The target is a STAS/SEC14 domain-containing protein from Aequorivita, possibly a single domain of it: MEPNNIKLSFGTARIYGNIVEIIIDEGTVFHQGSLKELFNLFDTHFPDENFGYISNRLNDYSIDLSPALYQSFHKNLTAVAALCYSEISYKNAMFEKAFYKHKPFDAFKDYDQAIKWIKTYL

The starting design is a 76-residue minibinder: MSAEEIYEEAEKLNIKMLELFEKGKFTEDEKEEAEKIFKSAEELYEEYKKNPSKYNKNHQLYSYGKLLLEYVKESN

Predicted complex (target, then binder):
């Protein structure tokens, strides 16, 4: 199935099978409205279906929700993979992992490894 | 501060934050260090808001500073 590219106020979502991949736009501040928009996307495309989430950290952005973001969860979200493009990004993701307790969370430098890992939770 | 200076300072603080987190031990001095990191991150974020630029790529530090401070305080 071809991936669907969906424009959001804060970035782009790509949906393929039961995986959603999010690329946040460069310079974005991710806030409560962004999170609401994201959860609405989940409900629209995965009604009563389990799905995995890839945080594709291609761009630099900020999050204005900590620690609230790491306490949020979605019933059908089964795992989060952070796809990182530098050693600092990877270490930051491993730091975030310490605060994300609701579902499996891990960091990856290789796209295929992230996909393989996510699929073990679908 | 220029955009480059803000970016450079944010990277230095991000590295310090990660080094403190990786130690895993939190003496009173290290708790104080975490508070200093968060305060510095907050000041850089305020500077960023005065001079926003598409070249400033590492401004997540404010968010990470808040998480670090909570992590350190809860590890009593």
């Amino acid at each position: 199935m071809e991936p669907n590219n969906i424009k959001l106020s804060f970035g782009t979502a790509r949906i393929y099978g039961n995986i959603v991949e999010i690329i946040i736009d460069e310079g974005t501040v991710f806030h409560q409205g962004s999170l609401k928009e994201l959860f609405n996307l989940f409900d629209t495309h995965f009604p009563d279906e389990n799905f995995g989430y890839i945080s594709n950290r291609l761009n630099d952005y900020s999050i204005d929700l900590s620690p609230a973001l790491y306490q949020s969860f979605h019933k059908n979200l089964t795992a989060v993979a952070a796809l990182c493009y530098s050693e600092i990004s990877y270490k930051n993701a491993m730091f975030e992992k310490a605060f994300y307790k609701h579902k499996p969370f891990d960091a990856f430098k290789d796209y295929d490894q992230a996909i393989k890992w996510i699929k073990t939770y679908l | 501060m220029s955009a480059e200076e803000i970016y450079e300072e944010a990277e230095k603080l991000n590295i310090k934050m990660l080094e403190l987190f990786e130690k895993g031990k939190f003496t009173e001095d290290e708790k104080e260090e975490a508070e200093k990191i968060f305060k510095s991150a907050e000041e850089l974020y305020e500077e960023y808001k005065k001079n926003p630029s598409k070249y400033n790529k590492n401004h997540q530090l404010y968010s990470y500073g808040k998480l670090l401070l909570e992590y350190v305080k809860e590890s009593n």

The site has two parts. A target helix presents the nonpolar Ile88, Phe95, Ala98 and Phe99 among the polar Lys91, Asn92 and Glu96. Beside it lie target loops around residues 26–29 and 60–65. The binder meets the site with its first and third helices.

Every structure and binding effect described here is a computational prediction, not a measurement. All mutations are in the binder, and each mutant is built from and compared with the incumbent, the best design so far.

## Mutant 1: K54R, N58Y, Y71M

Binder Tyr71 rests on target Phe99, Asn58 grazes target Asp60, and Lys54, in a loop, has no steady partner. These mutations are predicted to weaken binding. Met71 still reaches Phe99, while the other new residues make no lasting contact. Methionine may fit less well there, but its effect is not isolated.

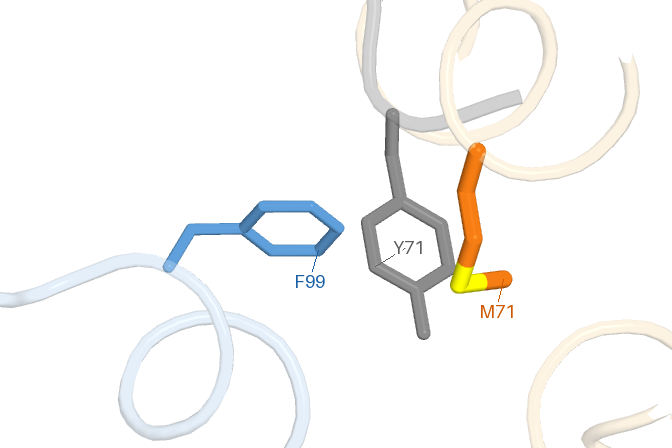
Y71M beside target Phe99, with the old side chain gray, the new one orange and the target blue. Throughout, dashed lines are the polar contacts of just the one model drawn; the text follows the consensus of the predictions, so the two can differ.

## Mutant 2: Y64T, K66N, E70I

In the binder's third helix, Tyr64 lies against target Asn92, Phe95 and Glu96, hydrogen-bonding to the last. Lys66 bonds to the backbone of target Ser66, and Glu70 touches target Pro67. Applied to the incumbent, the set strongly disfavors predicted binding. No reliable pose emerges. Threonine probably cannot fill the space of the tyrosine ring, though all three changes may contribute.

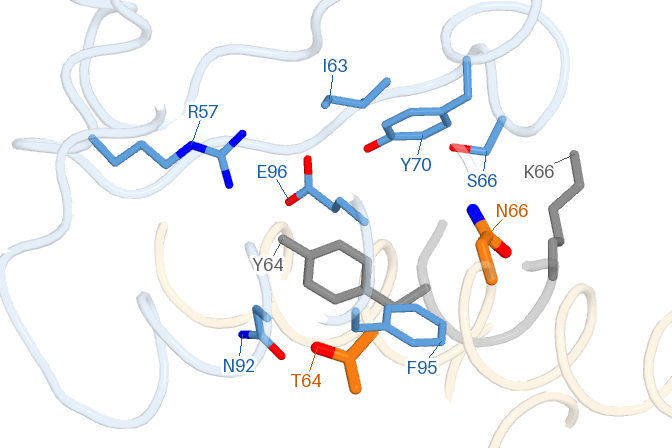
Y64T and K66N laid onto the earlier pose, near target Ser66, Asn92, Phe95 and Glu96.

## Mutant 3: E22Q, K57W, Y64F

Binder Glu22 forms a salt bridge with target Lys91, Lys57 touches target Asp60, and Tyr64 bonds to target Glu96. Carrying these mutations, the binder is impaired in computed binding. The pose shifts, with Trp57 now against target Ile88 and Asn92. The salt bridge and the hydrogen bond both disappear, and either loss could matter.

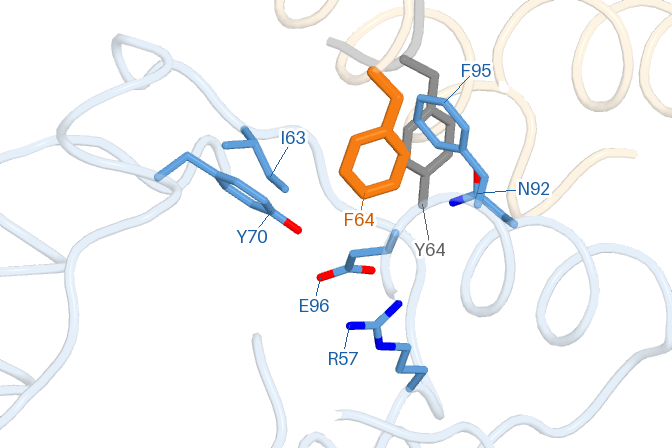
Y64F among target Tyr70, Asn92, Phe95 and Glu96.

## Mutant 4: E22W

Here Glu22, the first-helix partner of target Lys91, changes alone. The mutation is predicted to weaken binding. Trp22 finds no steady contact, although binder Asn56 now touches target Gly27. The likely cost is the lost charge pair, which a large neutral ring cannot replace.

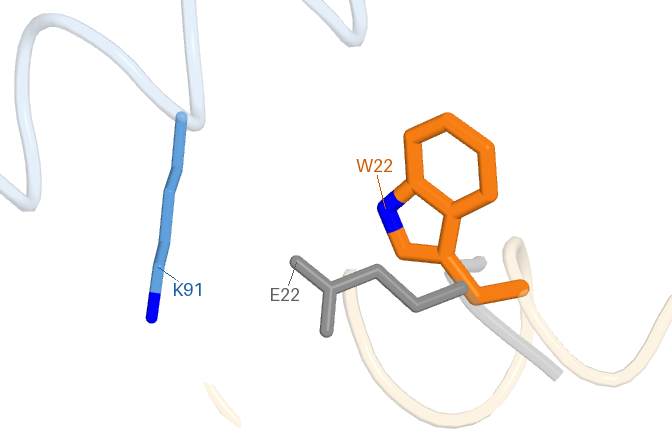
E22W beside target Lys91.

## Mutant 5: N56Y, L69A

Neither Asn56 nor Leu69, both in the binder's third helix, holds a steady contact with the target. Applied to the incumbent, the pair strongly favors predicted binding, and both mutations are carried forward.

Tyr56 settles against target Gly27, Asp60 and Tyr61, hydrogen-bonds to target Glu26, and bonds through its backbone to target Ser62. The pose shifts: binder Lys57 gains a salt bridge with Asp60, binder His59 reaches target Asp64, and contacts with target Pro67 are lost. Since Ala69 has no partner, the likelier source of the gain is the tyrosine, whose ring and hydroxyl can span both loops, but it is not tested alone.

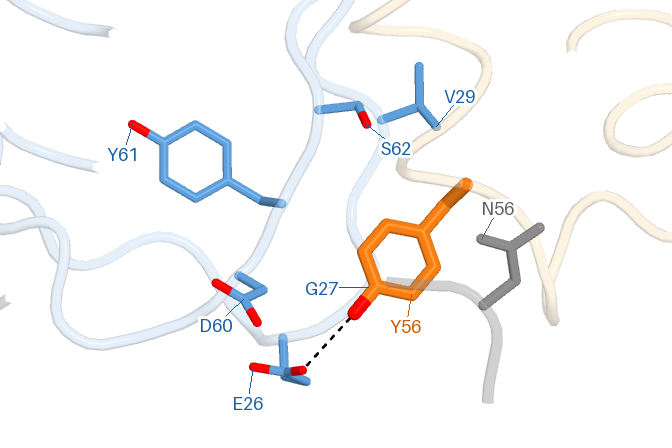
N56Y, with the old binder laid onto the new pose, near target Glu26, Gly27, Asp60, Tyr61 and Ser62.

## Mutant 6: E22H, Y48K

Binder Glu22 still pairs with target Lys91, while Tyr48, in the second helix, only brushes target Val29. With these mutations, the binder is greatly impaired in computed binding. It cannot be placed with confidence. Losing the negative charge at position 22 is again a plausible cause, and losing Tyr48 may also disturb the binder's own packing.

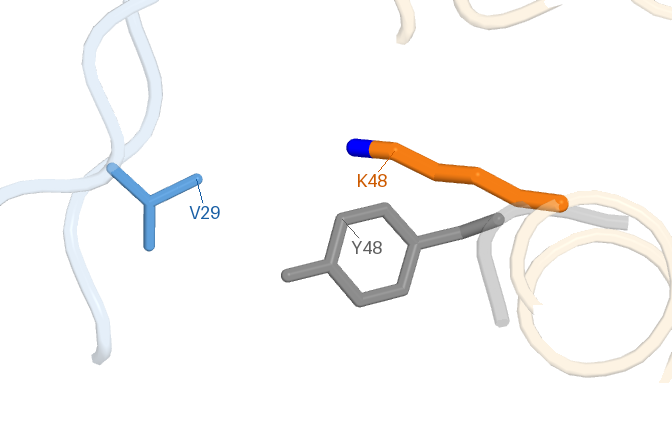
Y48K laid onto the earlier pose, beside target Val29.

## Mutant 7: G65A

Gly65 sits in the binder's third helix without a steady target contact. Alanine here is predicted to strengthen binding, and it is kept. Ala65 has no target partner either. Elsewhere, binder Met17 regains contact with target Phe95, and Tyr56 loses contact with target Tyr61. Alanine favors a helix more than glycine does, so it may work by steadying the segment that carries binder Tyr64.

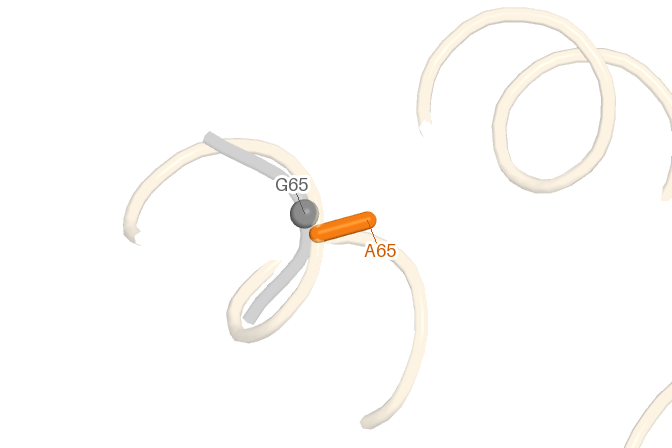
G65A, with no target residue near enough to draw.

## Mutant 8: L18Y

Binder Leu18, in the first helix, nestles against target Lys91 and Asn92. Introduced into the incumbent, L18Y strongly disfavors modelled binding. No dependable pose is found. Because the mutation stands alone, it suggests that this space suits leucine and cannot accommodate a longer, rigid ring with a polar tip.

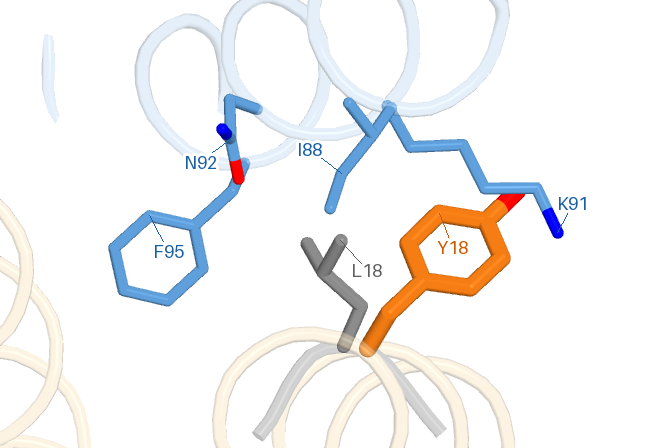
L18Y laid onto the earlier pose, among target Ile88, Lys91, Asn92 and Phe95.

## Mutant 9: M17Q, L68F

Binder Met17 and Leu68 press on target Phe95 from different helices. Carrying both mutations, the binder is expected to bind less well. Phe68 keeps the contact, but Gln17 only skims the ring, while binder Glu11 and Ile15 reach target Ile88. The pair may fit poorly around Phe95 in this background; neither mutation can be blamed alone.

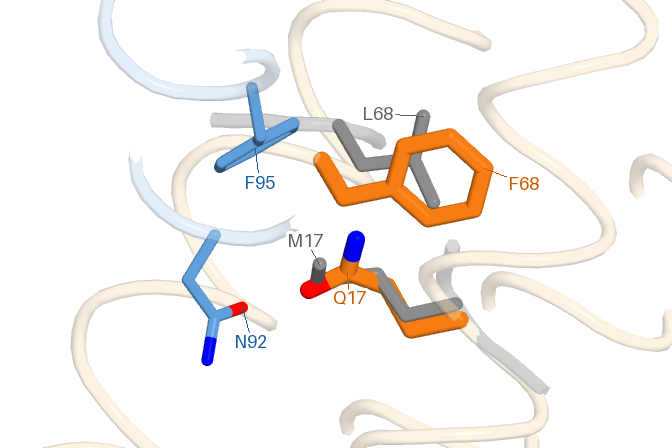
M17Q and L68F beside target Asn92 and Phe95.

## Mutant 10: F21D, K57I, H59L

Binder Phe21 covers target Phe95 and Ala98, and Lys57 pairs with target Asp60. Binder His59 touches target Val29 and Asp64 and hydrogen-bonds to target Ser62. The triple mutation is predicted to weaken binding greatly. The complex has no trustworthy pose, perhaps because a charge now faces a nonpolar patch while the loops lose polar partners.

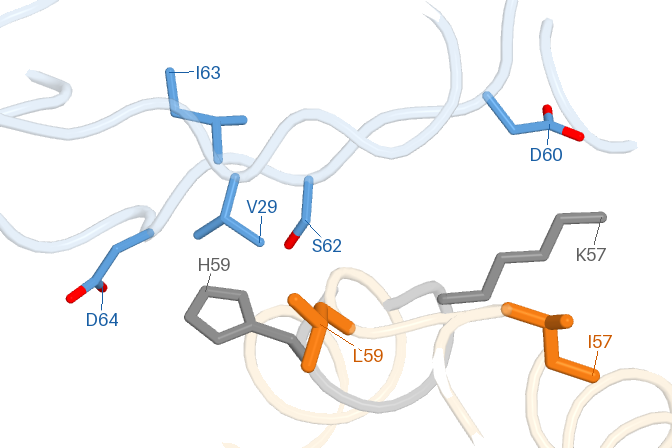
H59L and K57I laid onto the earlier pose, near target Val29, Asp60, Ser62 and Asp64.

## Mutant 11: F21L, Y48R

Binder Phe21 lies on target Phe95 and Ala98, and Tyr48 is just within reach of target Val29. Applied to the incumbent, these mutations strongly disfavor computed binding. The placement is again uncertain. Leucine may be too small to replace the ring, although position 48 also changes, as in mutant 6, and could be responsible.

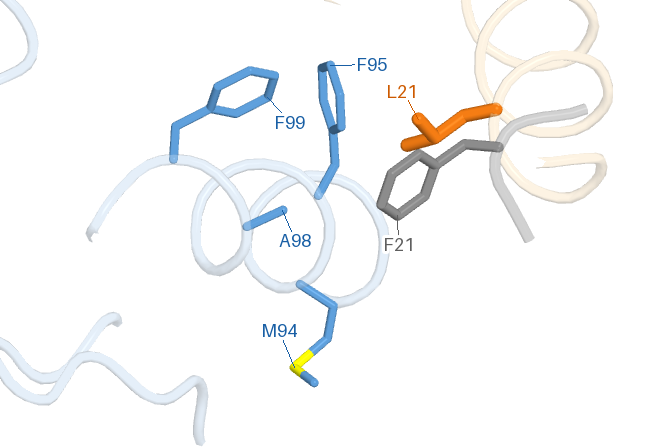
F21L laid near target Met94, Phe95, Ala98 and Phe99.

## Mutant 12: Y64F, L68V

Binder Tyr64 contacts target Leu65, Asn92 and Phe95 and bonds to target Glu96; binder Leu68 also meets Phe95. With this pair, the binder is greatly impaired in predicted binding. Both new residues keep their neighbors, but the hydrogen bond is gone and binder Met17 leaves Phe95. The missing hydroxyl, shared with mutant 3, is a likely cost, and the shorter valine may add to it.

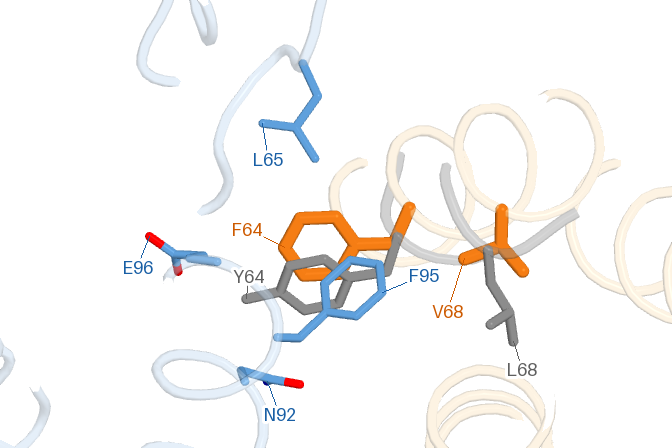
Y64F and L68V among target Leu65, Asn92, Phe95 and Glu96.

## Mutant 13: E11K, L67A, L68F

Binder Glu11 has no steady partner, Leu67 touches target Leu65, Phe95 and Phe99, and binder Leu68 touches Phe95. Together the mutations are predicted to strengthen binding, and all three pass into the incumbent.

Lys11 makes no lasting contact, Ala67 retains only Phe99, and Phe68 lies on Phe95. Binder Ile15 gains target Ile88, and Leu18 gains target Phe95. Binder Tyr56 trades its bond to target Glu26 for one to Asp60, and His59 loses its bond to target Ser62. Since L68F also appears in mutant 9, context seems to matter: a smaller residue at 67 may make room for the ring at 68.

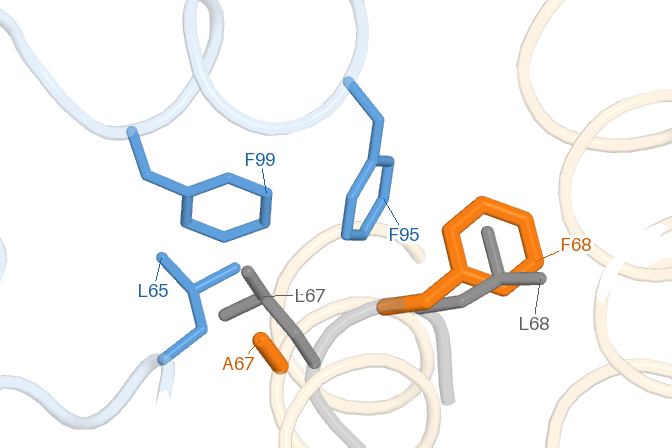
L67A and L68F beside target Leu65, Phe95 and Phe99.

## Mutant 14: N14H, E32K, Y56F

Binder Asn14 hydrogen-bonds to target Asn92, Glu32 in the second helix has no steady contact, and Tyr56 bonds to target Asp60 and Ser62. Made in the incumbent, these changes strongly disfavor modelled binding. His14 preserves its bond. Phe56 stays against the loops but loses both of its bonds, and binder Lys57 no longer bonds to the backbone of target Tyr61. The tyrosine hydroxyl may help position this whole segment.

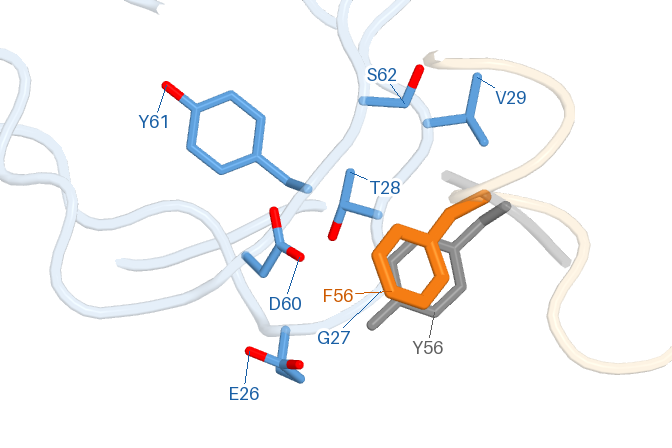
Y56F near target Gly27, Asp60, Tyr61 and Ser62.

## Mutant 15: F26Y

Phe26 lies in a binder loop with no steady target contact. Carrying F26Y, the binder is essentially unchanged in predicted binding, so the incumbent stays. Binder Tyr71 picks up target Ala98, but Tyr26 itself remains unengaged, which probably explains why its hydroxyl matters little.

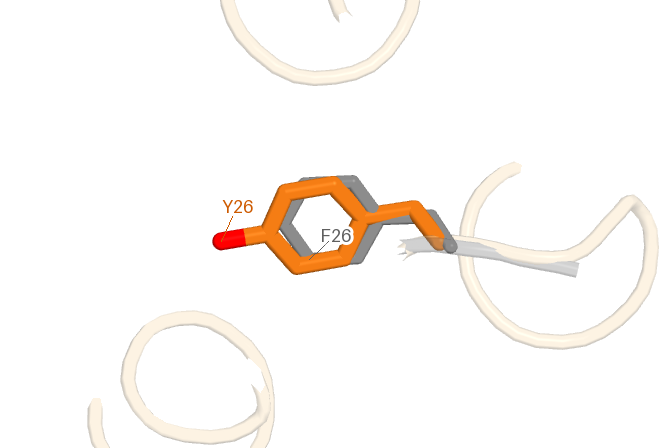
F26Y, with no target residue close enough to show.

## Mutant 16: Y71L, V72A

Binder Tyr71 rests on target Phe99, and its neighbor Val72 has no steady partner. The pair is predicted to leave binding about as it is, and is not kept. Leu71 still meets Phe99, and Ala72 stays clear. An aromatic ring thus seems dispensable at position 71, at least in this background.

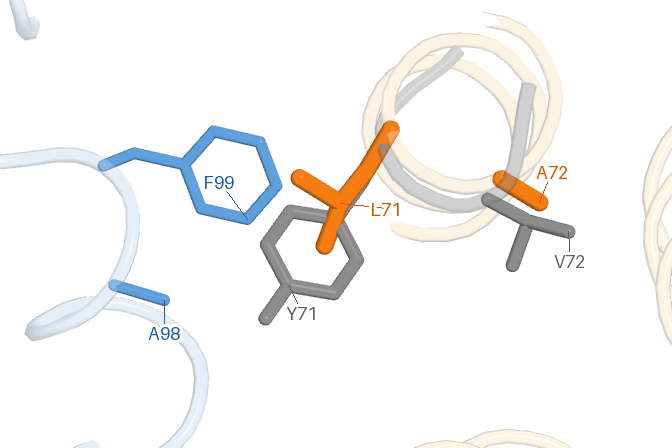
Y71L and V72A near target Ala98 and Phe99.

## Mutant 17: M17Q, E32K, N58L

Binder Met17 contacts target Phe95, whereas binder Glu32 and Asn58 have no lasting contacts. Applied to the incumbent, the set is computed to be roughly binding-neutral, and is not adopted. Lys32 and Leu58 remain unengaged. Gln17 lies against Phe95 this time, though binder Leu18 loses that contact. Glutamine, similar in length to methionine, can apparently stand in for it here.

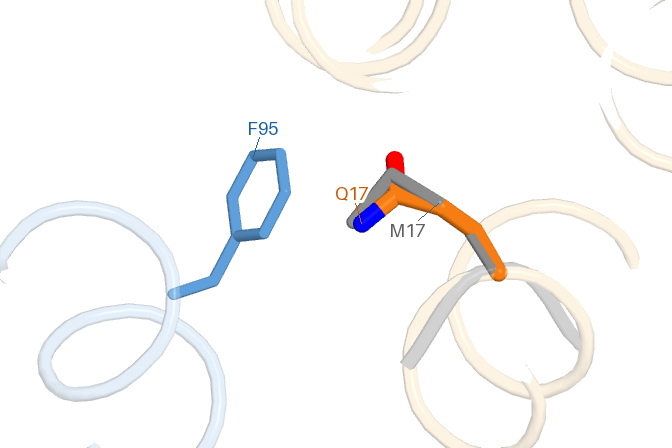
M17Q beside target Phe95.

## Mutant 18: M17Y, Y56F

Binder Met17 touches target Phe95, and binder Tyr56 bridges the target's loops. Bearing these mutations, the binder is greatly impaired in predicted binding. Tyr17 has no steady contact, and Phe56 keeps only target Gly27 and Asp60, without hydrogen bonds. The parallel with mutant 14 points to the lost hydroxyl, though poorer first-helix packing may contribute.

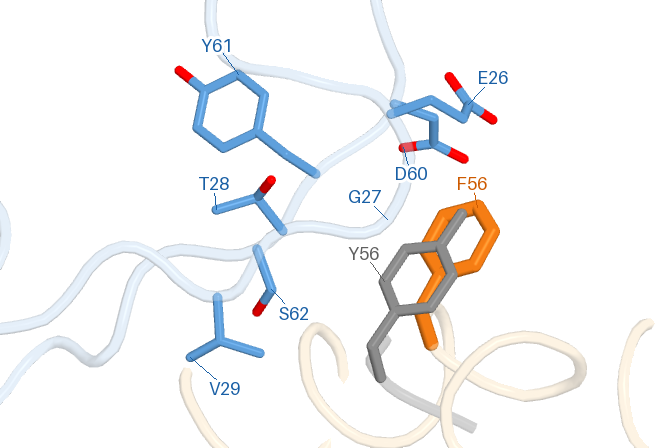
Y56F among target Glu26, Gly27, Asp60, Tyr61 and Ser62.

## The resulting design

The best design is mutant 13, which carries E11K, N56Y, G65A, L67A, L68F and L69A. It is predicted to bind far better than the starting design, and its interface is modelled with confidence.

Its sequence is: MSAEEIYEEAKKLNIKMLELFEKGKFTEDEKEEAEKIFKSAEELYEEYKKNPSKYYKNHQLYSYAKAFAEYVKESN

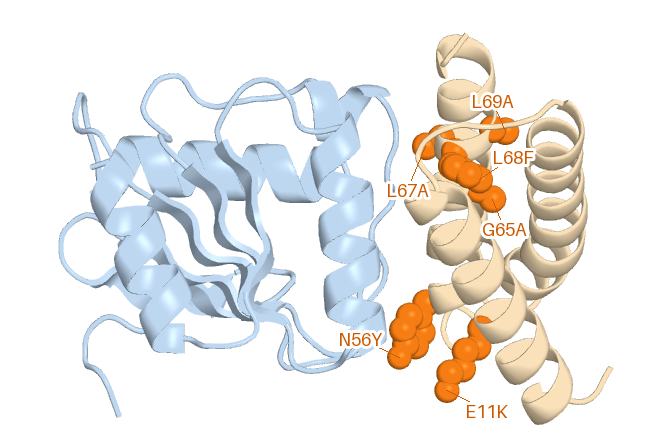
The whole complex, with the target pale blue, the binder pale orange and the side chains that differ from the start as orange spheres.

## What the target wants

Along the target helix, the predictions favor a nonpolar cover for Phe95, supplied by binder Met17, Leu18, Phe21, Tyr64 and Phe68. Polar pairs border it: binder Glu22 with target Lys91, binder Asn14 with target Asn92, and the hydroxyl of binder Tyr64 with target Glu96.

At the loops, they favor tyrosine at binder position 56, followed by Lys57 opposite target Asp60. Binder His59 adds packing, while Gln60 and Ser63 hydrogen-bond to the target backbone. Further along the third helix, alanine is preferred to glycine at 65, and Phe68 fares well in the company of Ala67 and Lys11. Position 71 can meet target Phe99 with tyrosine or leucine.

The predictions argue most directly against tyrosine at binder position 18 and against trading the acid at 22 for a bulky neutral residue. Evidence from combined mutations also discourages removing the hydroxyl at 56 or 64, replacing Phe21, or putting a positive charge at 48.